# Side-chain swaps in a minibinder against shikimate kinase

The binder covers a mostly helical surface of shikimate kinase from Clostridiaceae. One part, near the start of the target chain, displays lysines at the end of a helix. The other, near the far end of the chain, is a helix with exposed aliphatic, polar and aromatic side chains.

Target sequence: MKIQVIGASGTGKSTLGKYISKKTGVYWIDTDKYLWKDPSFTENYPVEERFEMYNNDIANHQYYIVSGSVHSWNPQGFNDREMLVLLIIDEEIRMKRIYDREFSRFGERMLPDGDHYQLTCEFIDWCKTYLTADENAVNSLANHKLRLKDASCKTLILDGNQPVDILCTHVLNAYWADPSG

Starting sequence of the 63-residue minibinder: MSIDELLRRLFRYMARYMERKAGGAPDDDDDEDFRFFAAMSEETFDALMRLVTRLMLEARARQ

The two are predicted to dock like this:
Amino acid sequence: MKIQVIGASGTGKSTLGKYISKKTGVYWIDTDKYLWKDPSFTENYPVEERFEMYNNDIANHQYYIVSGSVHSWNPQGFNDREMLVLLIIDEEIRMKRIYDREFSRFGERMLPDGDHYQLTCEFIDWCKTYLTADENAVNSLANHKLRLKDASCKTLILDGNQPVDILCTHVLNAYWADPSG
Amino acid sequence: MSIDELLRRLFRYMARYMERKAGGAPDDDDDEDFRFFAAMSEETFDALMRLVTRLMLEARARQ
Repeated sequence: MKIQVIGASGTGKSTLGKYISKKTGVYWIDTDKYLWKDPSFTENYPVEERFEMYNNDIANHQYYIVSGSVHSWNPQGFNDREMLVLLIIDEEIRMKRIYDREFSRFGERMLPDGDHYQLTCEFIDWCKTYLTADENAVNSLANHKLRLKDASCKTLILDGNQPVDILCTHVLNAYWADPSG
Repeated sequence: MSIDELLRRLFRYMARYMERKAGGAPDDDDDEDFRFFAAMSEETFDALMRLVTRLMLEARARQ
């Protein structure tokens, strides 16, 4: 079982990937662990170290559930996946989820006069570009659709505004309905 | 019970679970597979799901 889940911030790709891993016992990979040295997302690993971490995961795990993409620095990464799932939700719902999550982290610090106000505004503005950025932007709908178009595996598009158990059932039913040997 | 039979029963349960959560009327309780799996604790069901997944993956690896 080799399943990749992609989608914008706020679509629930990590929640879904973790849940599938819990139900199947298959190893879960969050691709953000290859990018960020720290939990605050302030410093990236050099590309060489990202390849080392990726190669170690692939060497140690025959099966995987991966949330996110490595295509921007490793175009061959996870190319042995058996299924590629794209999560999409209504943009208004996605932006509300992003705002609520940032507020739960920063509270009044992200409001006007707070010390995180400018950084939060920049992050939210970047998130708003998902639908309008072209396929060269790493985190854009156009780029994600290009990943699906170029995929040699089964693809699935799901509405991320569903309970995680329903999403998991859709993925597993689709996986088992066409078990290519 | 064979693995193939267990998988067919589990797959039917998961399909009916999706129908129920999608806002369909509750199905009647005459579906023995639905009652069997729905009566399990979450921990027991998760353990069953992991076991079935491992057995399927092992079966494919022998090809």

The binder's first helix lies along the target's D165 to W176. Its third helix crosses the target's K22 to G25 and continues toward M1, Y63 and W176. Each design makes one swap in the baseline, meaning the best binder so far. However plausible they seem, all structures and binding effects here are computed, not measured.

## 1. D46Q

Could you advise whether D46Q weakens or strengthens the binder's grip?

Prediction: It weakens it greatly. In the baseline, D46 in the third helix forms salt bridges with the target's K22 and K23. With glutamine, the model finds no convincing binding arrangement. Glutamine can hydrogen-bond but has no charge, which suggests that these lysines need an acidic partner here.

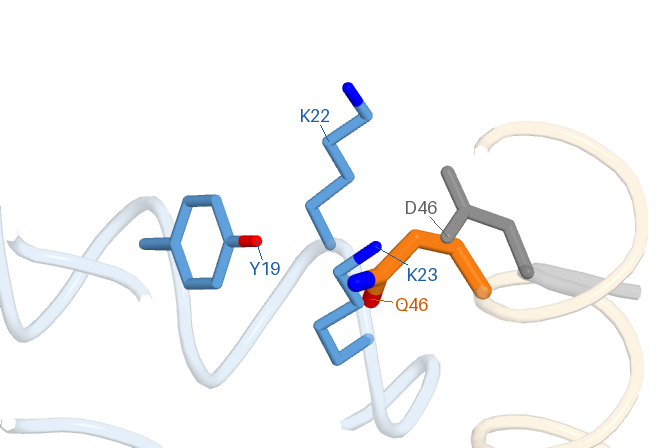
D46Q is overlaid on the baseline pose near the target's Y19, K22 and K23, with the old side chain gray, the new one orange and target residues blue. Here and below, any dashes link polar atoms that lie close in one sampled model; the discussion ignores those that don't recur across predictions.

## 2. E42Y

Can you tell me if E42Y compromises binding?

Prediction: Yes, severely. E42, a helical turn before D46, makes a salt bridge with the target's K22, and the tyrosine variant cannot be placed reliably. The swap removes a negative charge and adds a bulky ring, and either change could be responsible.

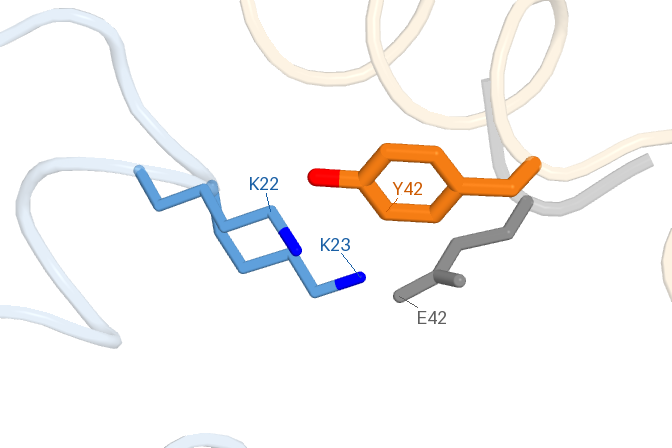
E42Y is overlaid on the baseline pose beside the target's K22 and K23.

## 3. T53V

Say we put T53V into the binder: gain, loss or no real change?

Prediction: Gain. Threonine and valine both rest against the target's T24 from the third helix. Valine has a methyl in place of the hydroxyl, which probably suits a site where threonine shows no hydrogen bond to the target.

The first helix adjusts too. The binder's L7, F11 and M14 gain contact with the target's W176, L172 and K23, respectively, while M14 leaves L172 and the binder's Y17 leaves D165. T53V joins the baseline.

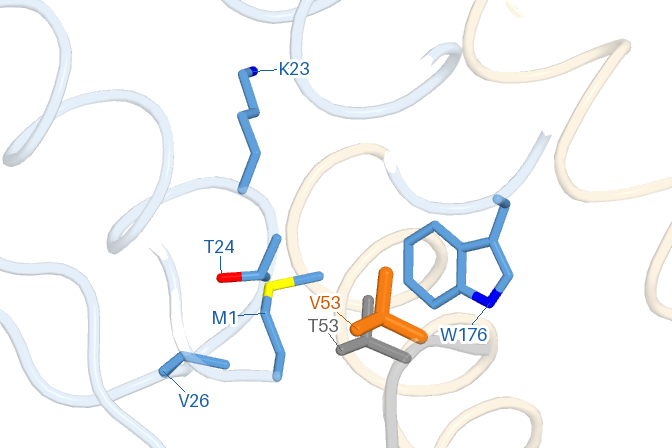
T53V is shown with the target's M1, K23, T24, V26 and W176.

## 4. R50N

Does the R50N variant hold the target more tightly?

Prediction: Seemingly not; its grip loosens sharply. From the third helix, R50 hydrogen-bonds to the backbone of the target's K22 and lies against T24 and G25. The asparagine variant has no dependable modelled complex. Its much shorter side chain may be unable to reach that backbone.

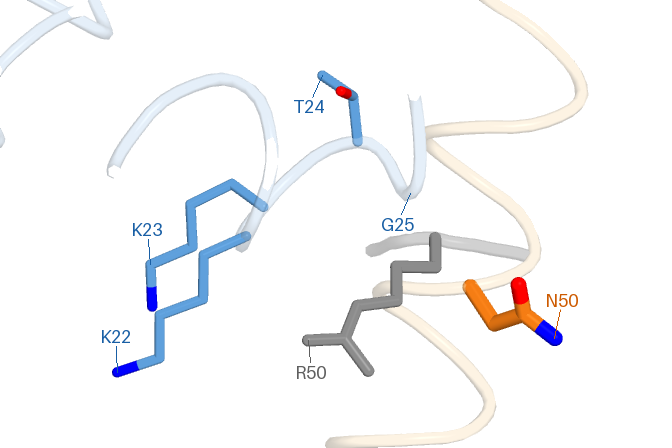
R50N is overlaid on the baseline pose near the target's K22, K23, T24 and G25.

## 5. E42D

With E42D, would the binder hold on more firmly?

Prediction: No, far less firmly. The baseline's E42 pairs with the target's K22, whereas aspartate leaves the binder's placement uncertain. The charge is kept but the side chain is a carbon shorter, so reach may matter in this particular baseline.

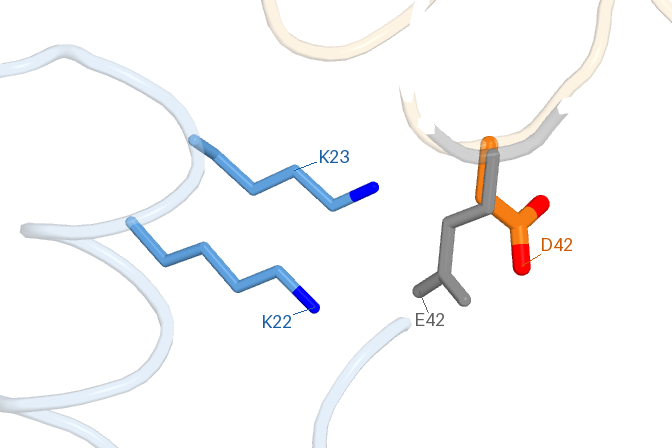
E42D is shown beside the target's K22 and K23.

## 6. R50Q

Briefly, what does R50Q do to binding?

Prediction: It improves it. Glutamine keeps arginine's hydrogen bond to the target's K22 backbone and its contact with T24 and G25. The binder's E42 also gains a salt bridge with the target's K23. Glutamine seems to have the reach that asparagine lacks, without bringing arginine's positive charge close to the lysines. R50Q is carried forward.

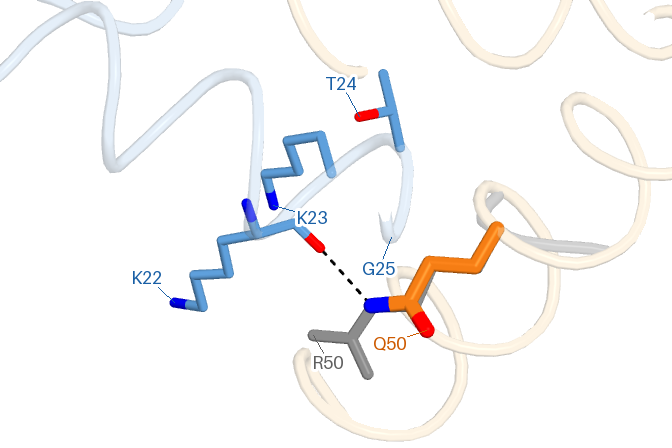
R50Q is shown with the target's K22, K23, T24 and G25.

## 7. F11H

Would you expect F11H to weaken or strengthen the grip?

Prediction: It weakens it considerably. F11 in the first helix nestles against the target's L172 and W176, while histidine keeps only W176. The binder shifts: its M14 trades the target's K23 and C168 for L172 and W176, its A15 leaves T169, and its Y17 regains a hydrogen bond to D165. A smaller, more polar ring is probably a poor match for this hydrophobic patch.

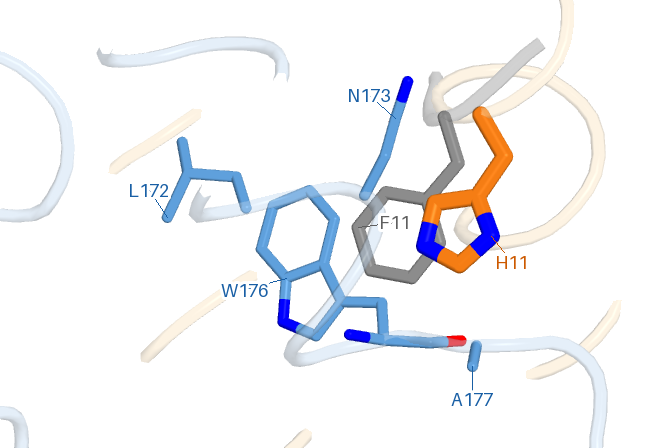
F11H is shown near the target's L172, N173, W176 and A177, with the old binder overlaid on the new pose.

## 8. D28N

Does D28N compromise binding?

Prediction: No, binding is intact. Position 28 is in a binder loop, and neither residue makes lasting contact with the target, which probably explains why its charge is dispensable. The binder's M18 loses touch with the target's P163 at no evident cost. The baseline keeps D28.

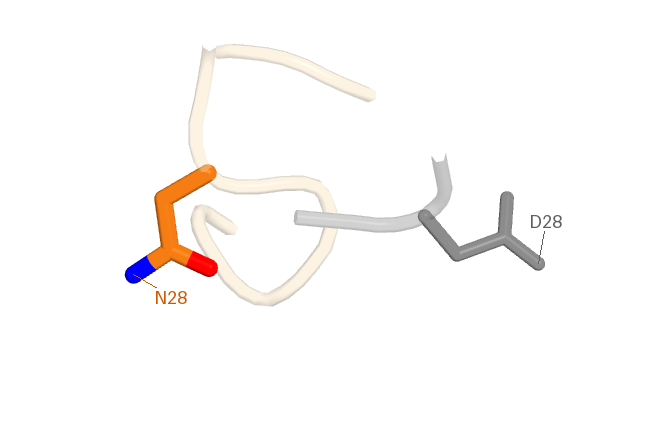
D28N is shown with the old binder overlaid on the new pose and no target residue close enough to draw.

## 9. R60I

Suppose we introduce R60I: gain, loss or no real change?

Prediction: A large loss. R60, near the end of the third helix, leans on the target's W176. With isoleucine, no trustworthy binding arrangement emerges. Hydrophobicity alone is apparently not enough, and the site may call for a long, flexible side chain with a positive tip.

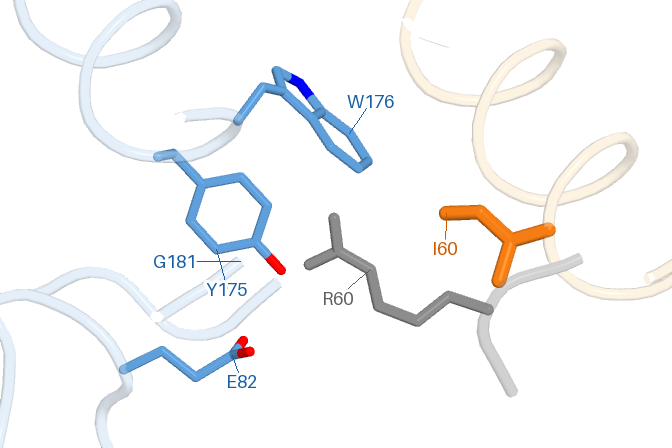
R60I is overlaid on the baseline pose near the target's E82, Y175 and W176.

## 10. V53Y

Does the V53Y variant cling more tightly?

Prediction: Seemingly not; its grip is much looser. V53 sits against the target's T24, but the tyrosine variant fails to settle convincingly on the target. A site that accommodates threonine and valine probably lacks room for an aromatic ring.

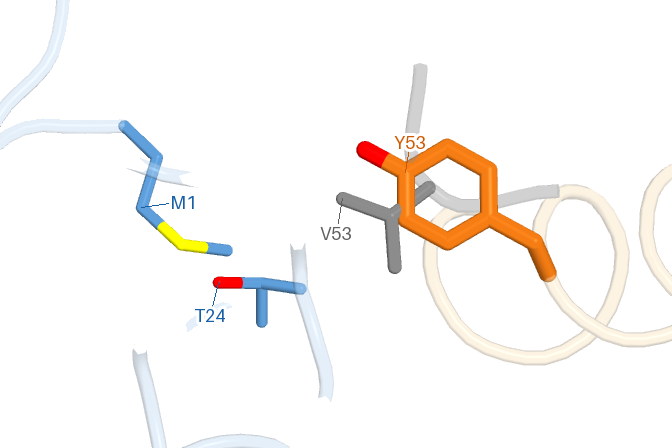
V53Y is overlaid on the baseline pose near the target's M1 and T24.

## 11. F45Y

If the binder carried F45Y, would it hold on more firmly?

Prediction: No, less firmly. Either ring, projecting from the third helix, only grazes the target's K23. Elsewhere, the binder's M14 loses the target's C168, and its M18 loses P163. The added hydroxyl might disturb how the binder's helices fit together, but the direct contacts do not explain the loss. F45 stays.

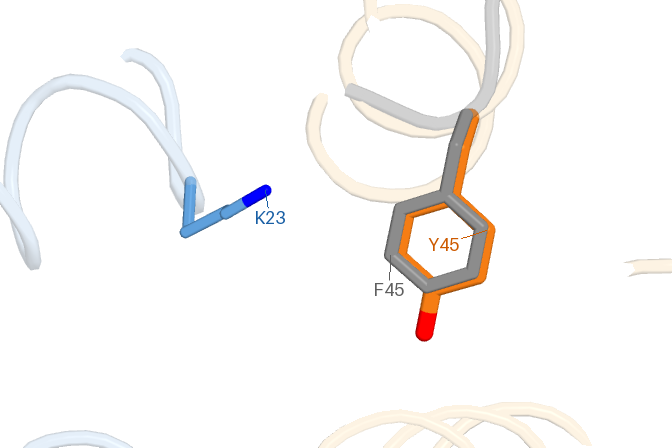
F45Y is shown beside the target's K23.

## 12. A15L

In short, how does A15L affect binding?

Prediction: It improves it greatly. Alanine in the first helix touches only the target's T169, whereas leucine extends to L172 and N173 as well. The larger hydrophobic side chain plausibly fills space that alanine leaves empty.

The binder also shifts, bringing its M18 against the target's Y19, K23 and T169. Its L7 leaves W176, and its M14 leaves K23 and C168. The benefit may therefore come partly from this new seating. A15L enters the baseline.

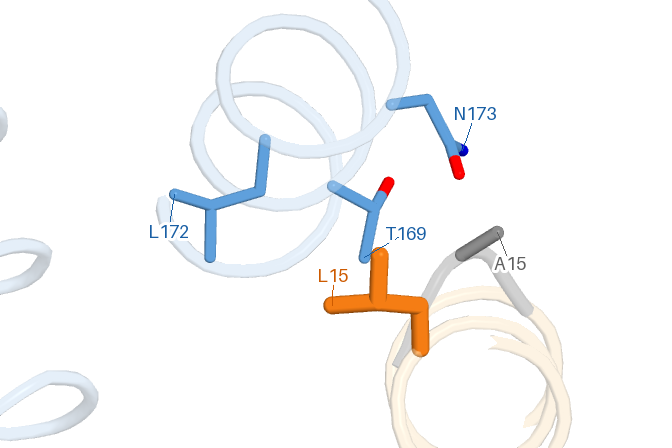
A15L is shown with the target's T169, L172 and N173, with the old binder overlaid on the new pose.

## 13. R8H

Could you say whether R8H weakens or strengthens the grip?

Prediction: Neither; it is essentially unchanged. R8 in the first helix has no persistent target contact, and histidine merely brushes the target's W176. The binder's E19 gains contact with the target's I166. Position 8 seems too peripheral for this swap to matter, and R8 is retained.

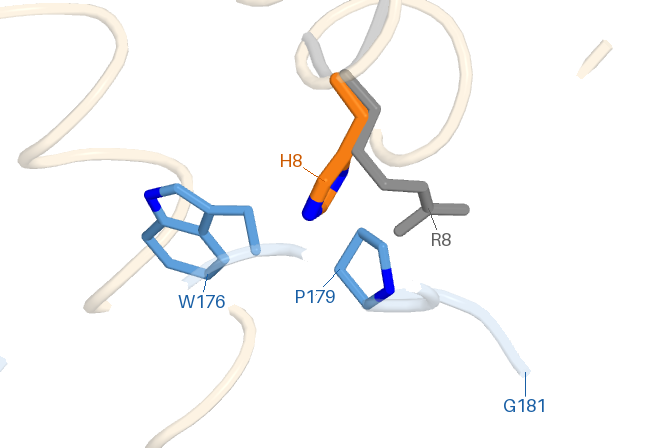
R8H is shown near the target's W176, P179 and G181.

## 14. E19T

Is binding compromised by E19T?

Prediction: No, it stays about the same. E19 in the first helix rests against the target's T169. Threonine hydrogen-bonds to that residue and touches I166, while the binder's L15 loses the target's N173. These changes may offset each other, so a new hydrogen bond need not bring a gain. E19 remains.

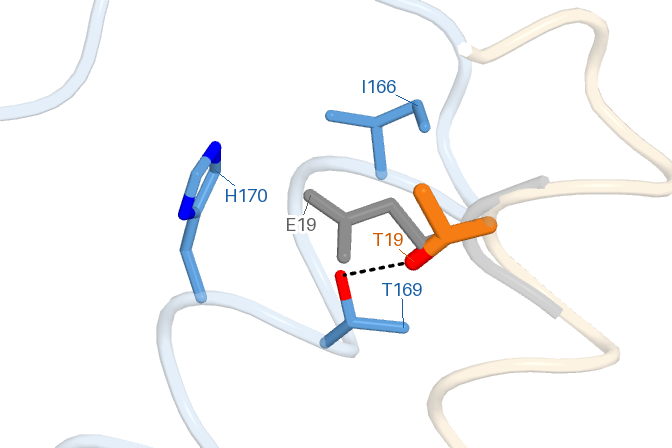
E19T is shown with the target's I166, T169 and H170.

## 15. R60K

Say we make R60K: gain, loss or no real change?

Prediction: No real change. Arginine lies against the target's W176, while lysine instead forms a salt bridge with the target's E82. The binder's L15 again loses N173. Unlike isoleucine, both residues are long and positively charged, which may be why either serves. The baseline keeps R60.

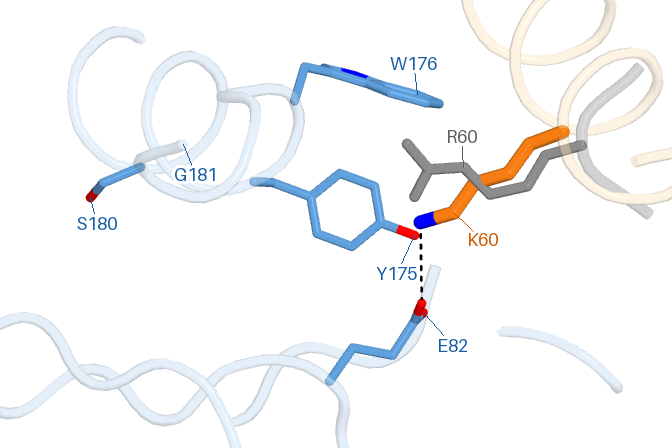
R60K is shown near the target's E82, Y175 and W176.

## 16. E42D

On the current baseline, does the E42D variant hold on more tightly?

Prediction: Seemingly not; its grip stays similar. E42 bridges to the target's K22 and K23, while aspartate makes no sustained target contact. The same swap is very costly in design 5, before R50Q and A15L. Together these may anchor the binder well enough to spare those salt bridges, though neither one's role in that tolerance is isolated. E42 is kept.

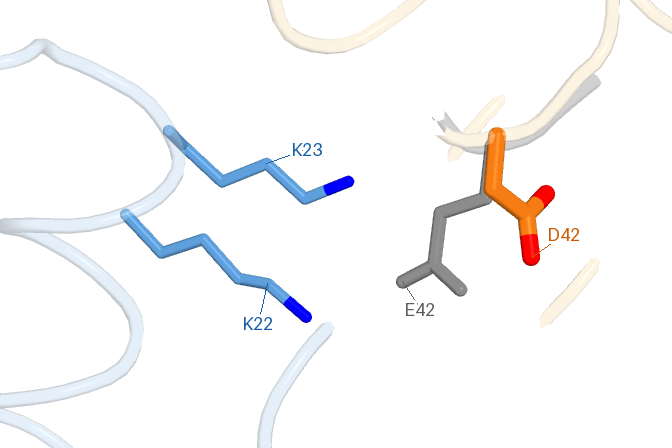
E42D is shown next to the target's K22 and K23.

## What this target wants from a binder

The best binder is design 12, which combines T53V, R50Q and A15L. It is predicted to bind far better than the start, with a confidently modelled interface.

Final sequence: MSIDELLRRLFRYMLRYMERKAGGAPDDDDDEDFRFFAAMSEETFDALMQLVVRLMLEARARQ

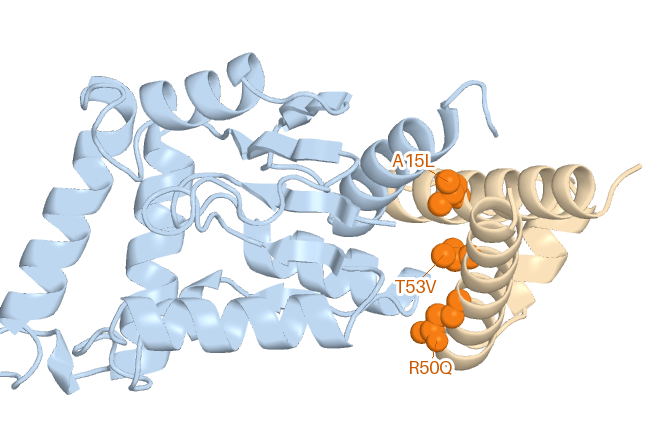
The final complex is shown with the target pale blue, the binder pale orange and the side chains that differ from the start as orange spheres.

On the binder's first helix, the predictions favor sizeable hydrophobic residues: F11 against the target's L172 and W176, and L15 against T169, L172 and N173. The binder's M18, M49, M56 and L57 add nonpolar contact, although no swap tests them.

On the third helix, they favor acids facing the target's K22 and K23. D46 appears important, and glutamate is the safer choice at 42, though its salt bridges matter less in the final setting. Position 50 does best with glutamine, neutral yet long enough to reach the target's K22 backbone. Position 53 suits a compact hydrophobic residue against the target's T24, and position 60 suits arginine or lysine. Binder positions 8, 19 and 28 tolerate the swaps tried.

The predictions argue against a polar ring at 11, tyrosine at 42, 45 or 53, a neutral amide at 46, a short amide at 50 and isoleucine at 60. They also favor rechecking a swap whenever the rest of the binder changes.